Mutating a minibinder against a bacterial zinc-binding protein

The target is a bacterial zinc-binding protein with this sequence: MKKKLISQINNPDAADTITNQHKKFGKTIGVNGCFGSSNIGQMTGFIARKIVSEIPSAFMRCPIGLYPEVEGPSQVMLYDDYQVVIDGCKGKCLGLTCEKAGLSMDLYYTLDDNFSLKKKPGPDFDEQKMNEIADLIIKDIRKMTDA

The starting design is a 94-residue minibinder: GPYGDFDDLMADVKALIDIVLNEEFDADEMRETIAESKSYIAQMLDLQDQITDYAIANKGEPGVLSKQYNFVTEMAFNIAFFRRVIKEFEEELS

Predicted complex (target, then binder):
Amino acid sequence: MKKKLISQINNPDAADTITNQHKKFGKTIGVNGCFGSSNIGQMTGFIARKIVSEIPSAFMRCPIGLYPEVEGPSQVMLYDDYQVVIDGCKGKCLGLTCEKAGLSMDLYYTLDDNFSLKKKPGPDFDEQKMNEIADLIIKDIRKMTDA
Amino acid sequence: GPYGDFDDLMADVKALIDIVLNEEFDADEMRETIAESKSYIAQMLDLQDQITDYAIANKGEPGVLSKQYNFVTEMAFNIAFFRRVIKEFEEELS
Repeated sequence: MKKKLISQINNPDAADTITNQHKKFGKTIGVNGCFGSSNIGQMTGFIARKIVSEIPSAFMRCPIGLYPEVEGPSQVMLYDDYQVVIDGCKGKCLGLTCEKAGLSMDLYYTLDDNFSLKKKPGPDFDEQKMNEIADLIIKDIRKMTDA
Repeated sequence: GPYGDFDDLMADVKALIDIVLNEEFDADEMRETIAESKSYIAQMLDLQDQITDYAIANKGEPGVLSKQYNFVTEMAFNIAFFRRVIKEFEEELS
């Protein structure tokens, strides 16, 4: 007798398989920005994007899943060897999220404080300044990982 | 190369996923599907290694790292799906 055995599966757990491949590049570095609505919030996401494009062992993860404890997305982030976390402003939304999840933050920045940027309505931001900050953070990452 | 091999393998993998999601199975069909799932898992694990090794060796080539990321991730989800298929079918047959 035939019967249907597999229900619709939306998000199978793939965290260990992804992590195993990413660690072939070396110790993995999670790089995540708050990606908030302000100019400096938007900058954090594009800063993270630039960093991961230039460091082969650096990866953007899915930090939004940390608070609701979504399996899969948060599990991959938990296995990174280093955590680089970038908030736009003193609200520290991503930093506080990481703290509540029990994640250490090996490098932590707020753009308003650490880089003296002023919060303004977004989504537009100074792209040249974004690139400059990304390059500075890349230098910090390279020092931290000390090849 | 391994980046081209990805498309060929995923065509076959997606066809089996569609069958598993939409069809009914008897015991013989479950055993055959378990065997196919194990074979595709092994092929995808091997291809992930080949793709990652290629990306490490060619990391300066435009698009190589982003393609490695995408291909490895897609295969990881398909591997996880087939592992669940194997588990559920083996439980039904026991």

All structures and binding effects described here are computed, and none has been measured.

The first trial, E24A/I79Q/E92Q, is predicted to be very harmful. In the starting binder, loop residue E24 lies against target K2, K3 and K4, and E92 in helix 3 forms a salt bridge with target K3. Binder I79 only grazes target T17. The mutant cannot be placed reliably on the target. Removing acidic groups beside a run of lysines is a plausible cause, though the mutations are not tested separately. The starting sequence remains the working design.

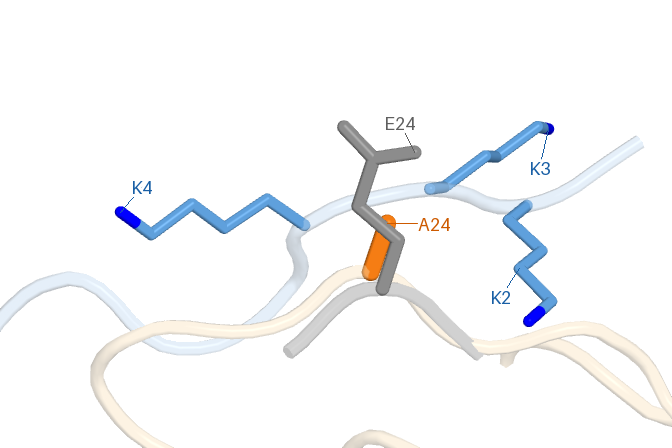
Binder E24A beside target K2, K3 and K4, with the old side chain in gray, the new one in orange and target residues in blue. Only one of the repeated predictions is pictured each time, with dashes for its possible hydrogen bonds; a bond that most other predictions lack is treated as absent in the text.

Trial 2 makes L65K in helix 3, which is computed to be favorable. The leucine rests on target F25. Lysine keeps that contact, reaches target P56 and F59, and hydrogen bonds to the target backbone at V52, I55, P56 and A58. Its amino group probably suits the carbonyl oxygens gathered there, to which leucine can donate nothing. Nearby, binder Y69 gains a hydrogen bond to target R61. L65K enters the working design.

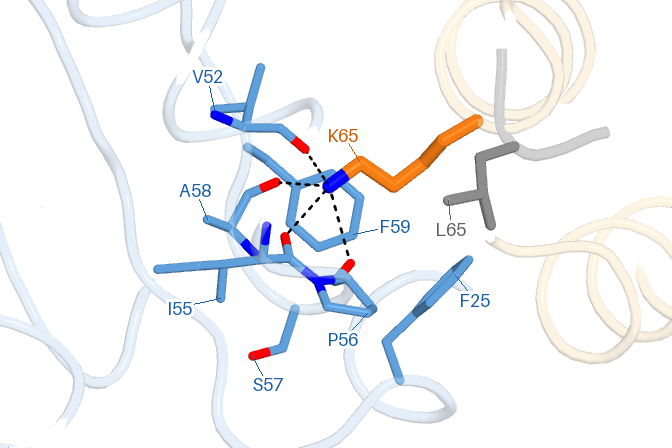
Binder L65K with target F25, V52 and the stretch from I55 to F59.

F25V/A76K/E92L, in trial 3, is computed to be strongly unfavorable. Before the change, binder F25 pairs its backbone with that of target K3, binder A76 sits against target T17 and I18, and binder E92 makes its salt bridge to target K3. No dependable complex emerges afterward. Crowding at position 76 and the loss of charge at 92 are both possible causes, and the set is discarded.

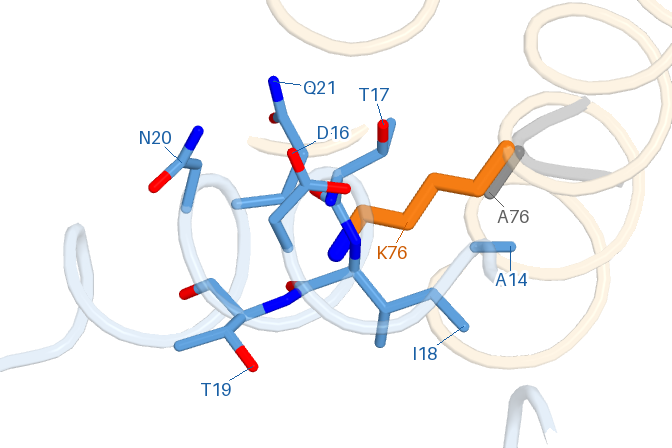
Binder A76K, laid onto the earlier design's pose, near target A14, T17, I18 and Q21.

In trial 4, I56R/R84T/E92F is predicted to be harmful. Binder R56 retains the isoleucine's contacts with target K24 and F25 and adds a hydrogen bond to the K24 backbone. Position 84 stays marginal. Binder F92 lies against target M1 and K3 but cannot form the salt bridge, and binder E24 loses hold of target K3 and K4. A weaker grip on these lysines may outweigh the new hydrogen bond. The working design is unchanged.

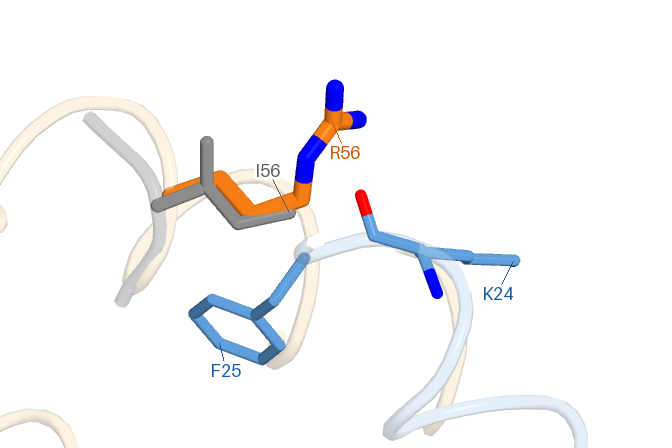
Binder I56R beside target K24 and F25.

Trial 5 tests A76G alone, and it is predicted to be very harmful. Alanine's methyl group fits against target T17 and I18, whereas glycine hardly reaches them. Binder K65 also loses contact with target F25, and binder Y69 loses its hydrogen bond to target R61. Glycine probably leaves a gap and makes helix 3 more flexible, which could explain effects several turns away. Alanine stays.

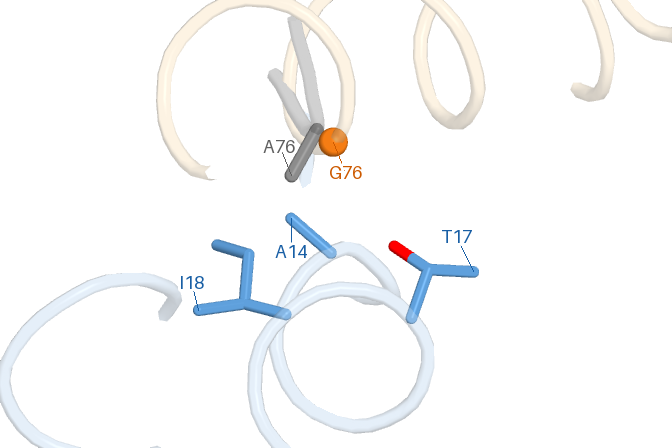
Binder A76G facing target A14, T17 and I18.

K59V, the mutation in trial 6, is predicted to be helpful. This binder loop residue touches target P56 both before and after, and binder D53 regains a salt bridge with target K24. A compact nonpolar side chain may suit the proline ring better than a flexible, charged one, although the contacts change too little to settle the reason. Valine is carried forward.

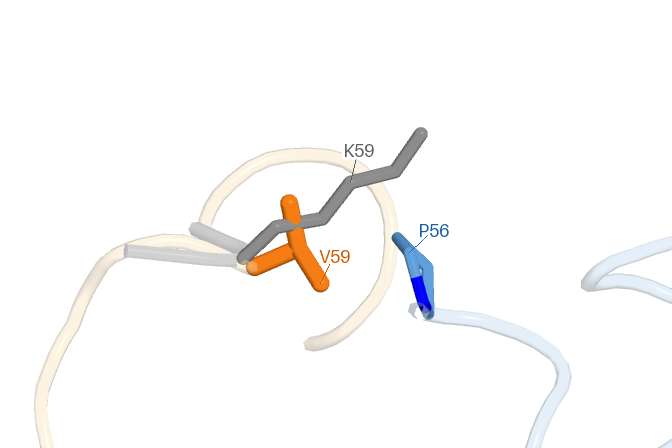
Binder K59V next to target P56.

Trial 7 combines V20I/Q48L/I56W and is computed to be highly unfavorable. Binder V20 rests on target I6, but isoleucine there only brushes target K3. Position 48 stays against target Q21. Binder W56 keeps target F25 while giving up target K24, and binder L21 loses its backbone hydrogen bond to target K4. Extra bulk at 20 or 56 may shift the binder out of place. None of these mutations is kept.

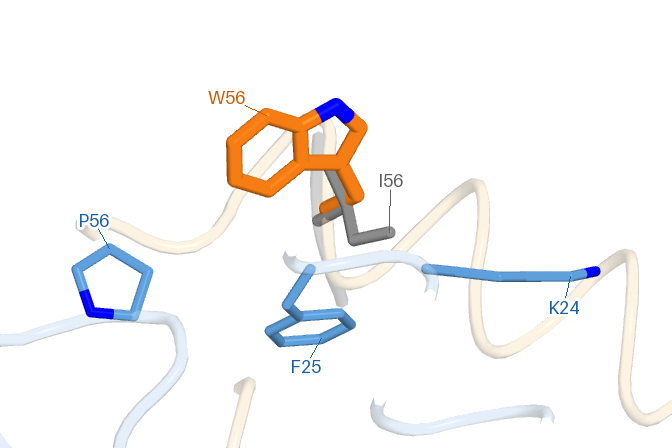
Binder I56W with target K24, F25 and P56.

In trial 8, A80F/F81W/F89M is computed to be strongly unfavorable. Position 80 trades target P12 for N11 and D13. Binder F81 had covered target I6, and binder F89 target L5 and I6, but neither replacement holds a lasting contact. Uncovering this hydrophobic patch is a likely cost, so the working design keeps its residues.

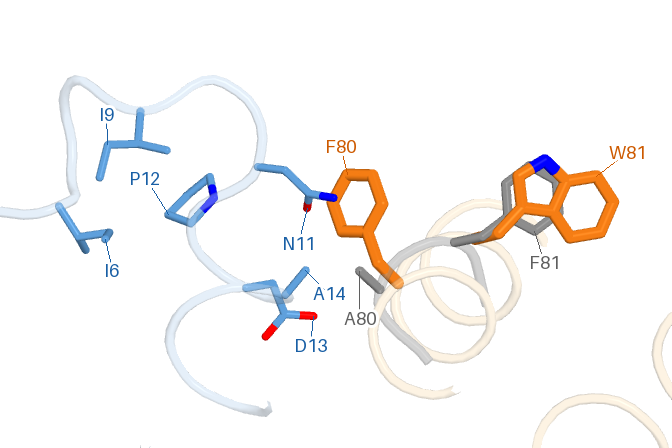
Binder A80F and F81W near target I6, I9, N11, P12 and D13.

D49K/Y69M/R84H follows in trial 9 and is predicted to be very harmful. Binder D49 hydrogen bonds to target Q21 and pairs with the charge of target K24. Lysine brings a like charge and scarcely meets either. Binder Y69 lies against target H22 and F59 and hydrogen bonds to target R61 and the M60 backbone, while methionine retains only the F59 contact. Position 84 remains peripheral. Either set of lost polar interactions could account for the result, and the mutant is dropped.

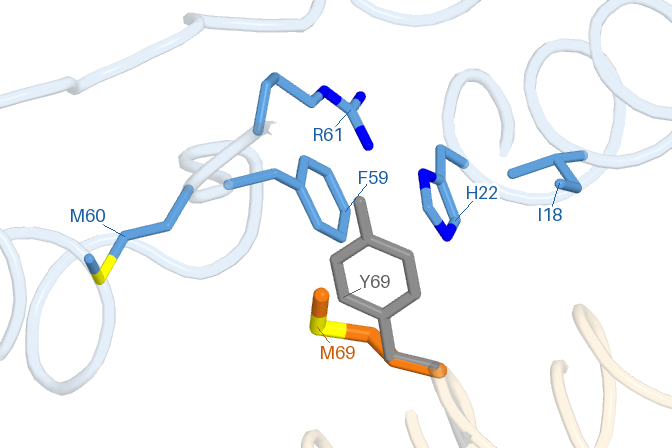
Binder Y69M among target I18, H22, F59, M60 and R61.

Trial 10 introduces Q48R in helix 2, a change computed to be strongly unfavorable. Both side chains lie against target Q21, so the direct contact does not explain it. Some contacts appear elsewhere, but the salt bridge from binder D53 to target K24 disappears. Added positive charge may be poorly tolerated in the neighborhood of that lysine. Arginine is not adopted.

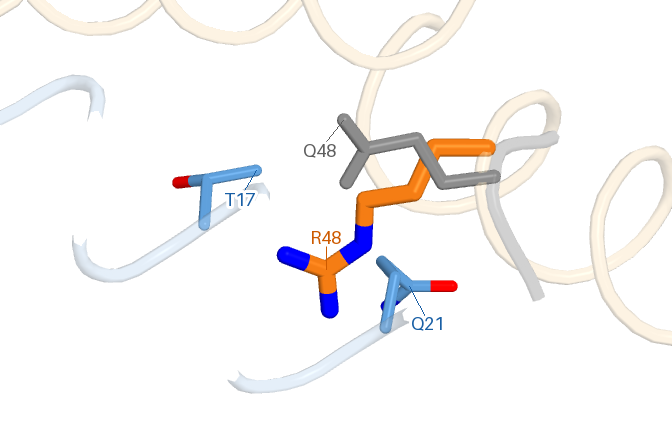
Binder Q48R beside target T17 and Q21.

For trial 11, the combination F6Y/K38E/Q48L is computed to be favorable. Binder positions 6 and 38 have no persistent target contact before or after. Binder L48 still rests on target Q21, and binder V72 now reaches target I18. Leucine may fit well against the methylene groups of Q21, but E38 could also help by making the binder more negative. Q48L also appeared in the rejected trial 7, and neither trial isolates it. All three mutations join the working design.

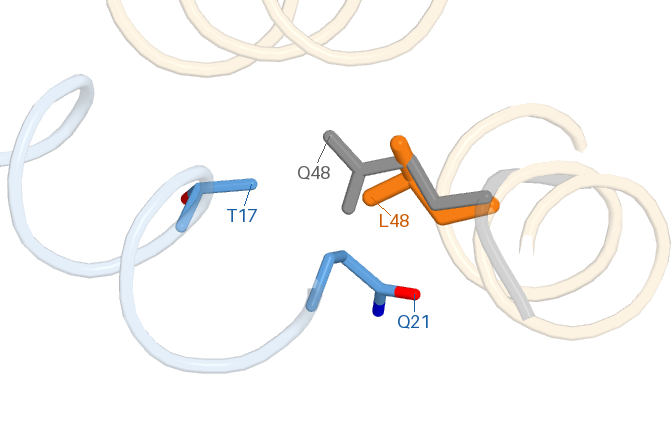
Binder Q48L beside target T17 and Q21.

A11E/Q68H/V72L, in trial 12, is predicted to be helpful. Binder position 11 makes no stable target contact, and H68 lies on target F25 as the glutamine did. Binder L72 keeps valine's contacts with target I18 and Q21 and extends to H22, suggesting that the longer side chain fills spare room against the target helix. Binder V59 gains target F25 and binder F89 regains target I6, although binder D53 loses its salt bridge. The three mutations are kept, with the credit belonging to the set.

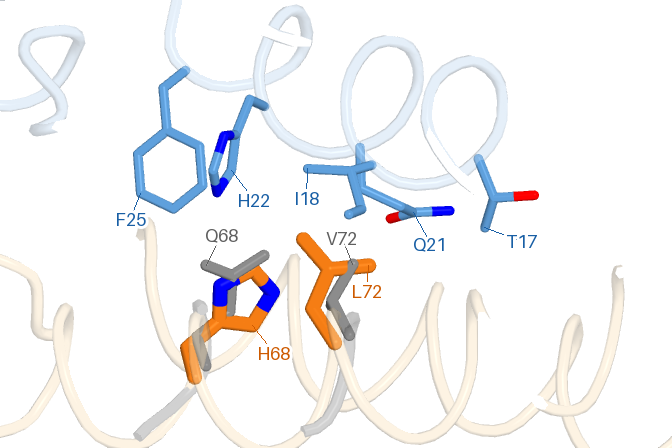
Binder V72L and Q68H along target T17, I18, Q21, H22 and F25.

Trial 13 makes F25L in the binder's first loop, and this is predicted to be harmful. Binder F25 shares a backbone hydrogen bond with target K3, whereas leucine keeps no consistent target contact. Binder F89 also slips off target I6. Because leucine has the same backbone groups, the aromatic ring probably acts indirectly by holding the loop in shape. Phenylalanine is retained.

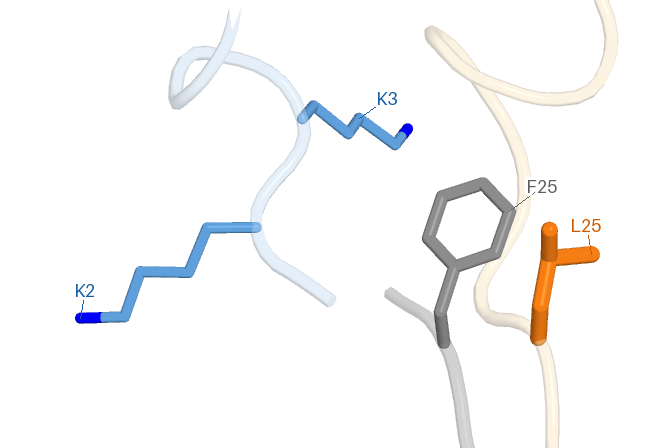
Binder F25L near target K2 and K3.

In trial 14, V59S/K65L/H68Q is computed to be highly unfavorable. Binder S59 only skims target P56, where valine met both target P56 and F25. Binder L65 touches target P56 but forfeits the lysine's hydrogen bonds, and binder Y69 loses target H22 and R61. Position 68 stays on target F25. The result agrees with the benefit of lysine in trial 2, though the other mutations may contribute. The working design stands.

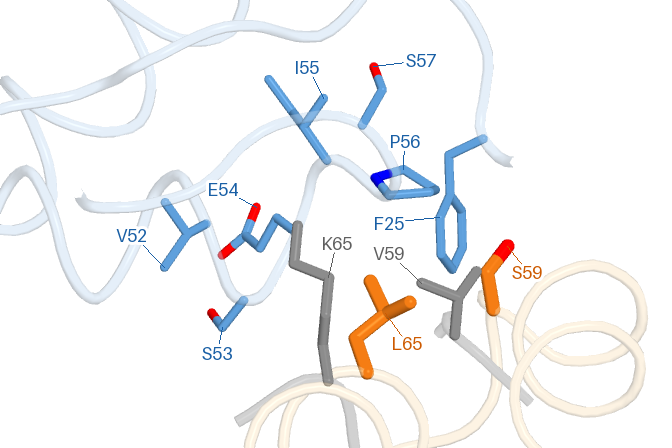
Binder K65L and V59S with target F25 and the stretch from V52 to S57.

Trial 15, L72V/R84Q/V85A, is computed to be unfavorable. Binder V72 falls short of target H22, Q84 loses the arginine's faint contacts, and A85 no longer reaches target I6 as valine did. Binder Y69 also loses its hydrogen bond to target R61. Shortening the nonpolar side chains seems to loosen the packing at separate points along helix 3, and the set is left behind.

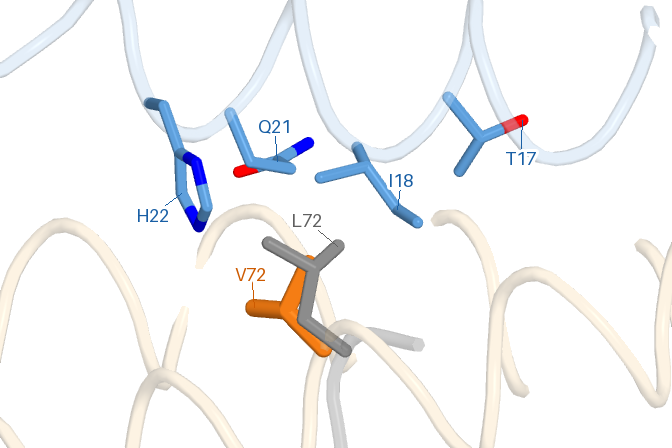
Binder L72V facing target T17, I18, Q21 and H22.

E24Q/K65S/Y69K, tested in trial 16, is predicted to be very harmful. The mutant has no trustworthy placement, so only the old contacts offer clues. Binder Q24 lacks the charge that complemented target K2, K3 and K4. Serine at 65 is probably too short to reach the target backbone, and lysine at 69 would replace an aromatic ring with a positive charge near target R61. Nothing is carried forward.

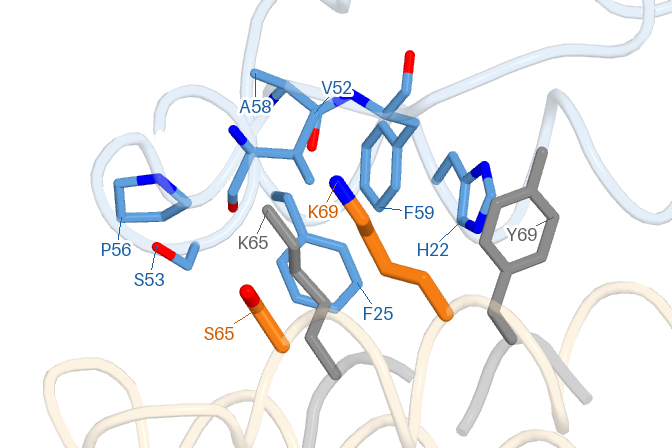
Binder Y69K and K65S, laid onto the earlier design's pose, near target H22, F25, V52, P56, A58 and F59.

Trial 17 brings D49Y/V59Y/F89T, which is computed to be strongly unfavorable. The bound arrangement is again too uncertain to read. Binder Y49 cannot replace aspartate's salt bridge to target K24, Y59 may be too large for valine's place against target F25 and P56, and T89 offers less nonpolar surface to target L5 and I6. Any of these could matter, and the working design stays as it is.

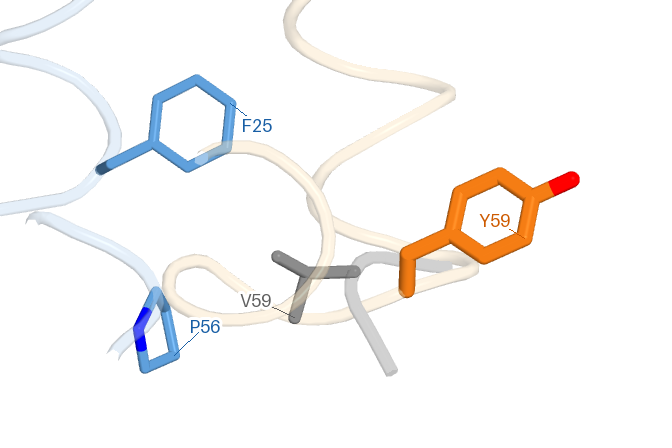
Binder V59Y, laid onto the earlier design's pose, beside target F25 and P56.

In trial 18, K65R alone is predicted to be very harmful. Arginine still hydrogen bonds to the target backbone at V52 and A58, but loses the bonds to I55 and P56 and the packing against target F25 and F59. Binder Y69 also comes away from target H22 and F59. Since the charge is unchanged, shape is the likely reason: the broad, flat guanidinium group seems to fit poorly where lysine's compact tip sits. Lysine stays.

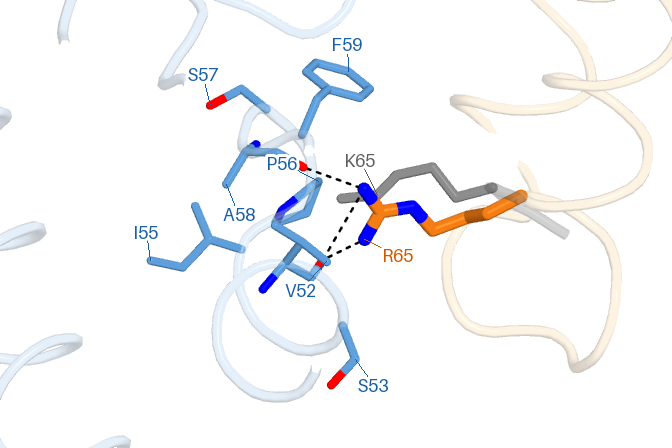
Binder K65R with target V52, I55, P56, A58 and F59.

The best design is the working design from trial 12, which carries F6Y/A11E/K38E/Q48L/K59V/L65K/Q68H/V72L. It is predicted to bind far better than the start, and its interface is modelled with confidence. Its sequence is: GPYGDYDDLMEDVKALIDIVLNEEFDADEMRETIAESESYIAQMLDLLDQITDYAIANVGEPGVKSKHYNFLTEMAFNIAFFRRVIKEFEEELS

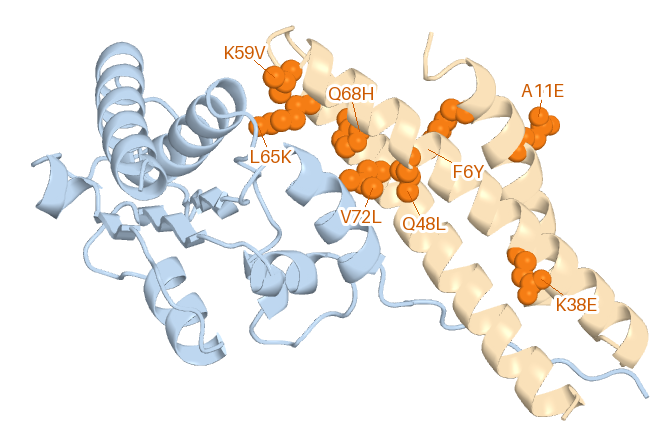
The whole final complex, with the target in pale blue, the binder in pale orange and side chains that differ from the start as orange spheres.

Against this target, the predictions most clearly favor lysine at binder position 65, donating hydrogen bonds to the target backbone between V52 and A58. Neither leucine nor arginine does as well. Single mutations also support valine over lysine at 59 beside target P56, alanine over glycine at 76 against target T17 and I18, and phenylalanine over leucine at 25, where the binder loop pairs with target K3.

Evidence from combined mutations is less direct. Along the target helix from I18 to F25, the predictions favor binder L72, an aromatic hydrogen-bonding residue such as Y69, and acidic D49 opposite target K24, with binder L48, I56 and H68 alongside. At the target's N-terminus, they favor acidic binder E24 and E92 beside the lysines, and nonpolar binder V20, F81, V85 and F89 over the patch formed by target L5 and I6. They argue against positive charge at binder 48 or 49, and suggest caution about adding bulk at 20, 56, 59, 76, 80 or 81 or trimming the side chains at 72, 85 and 89.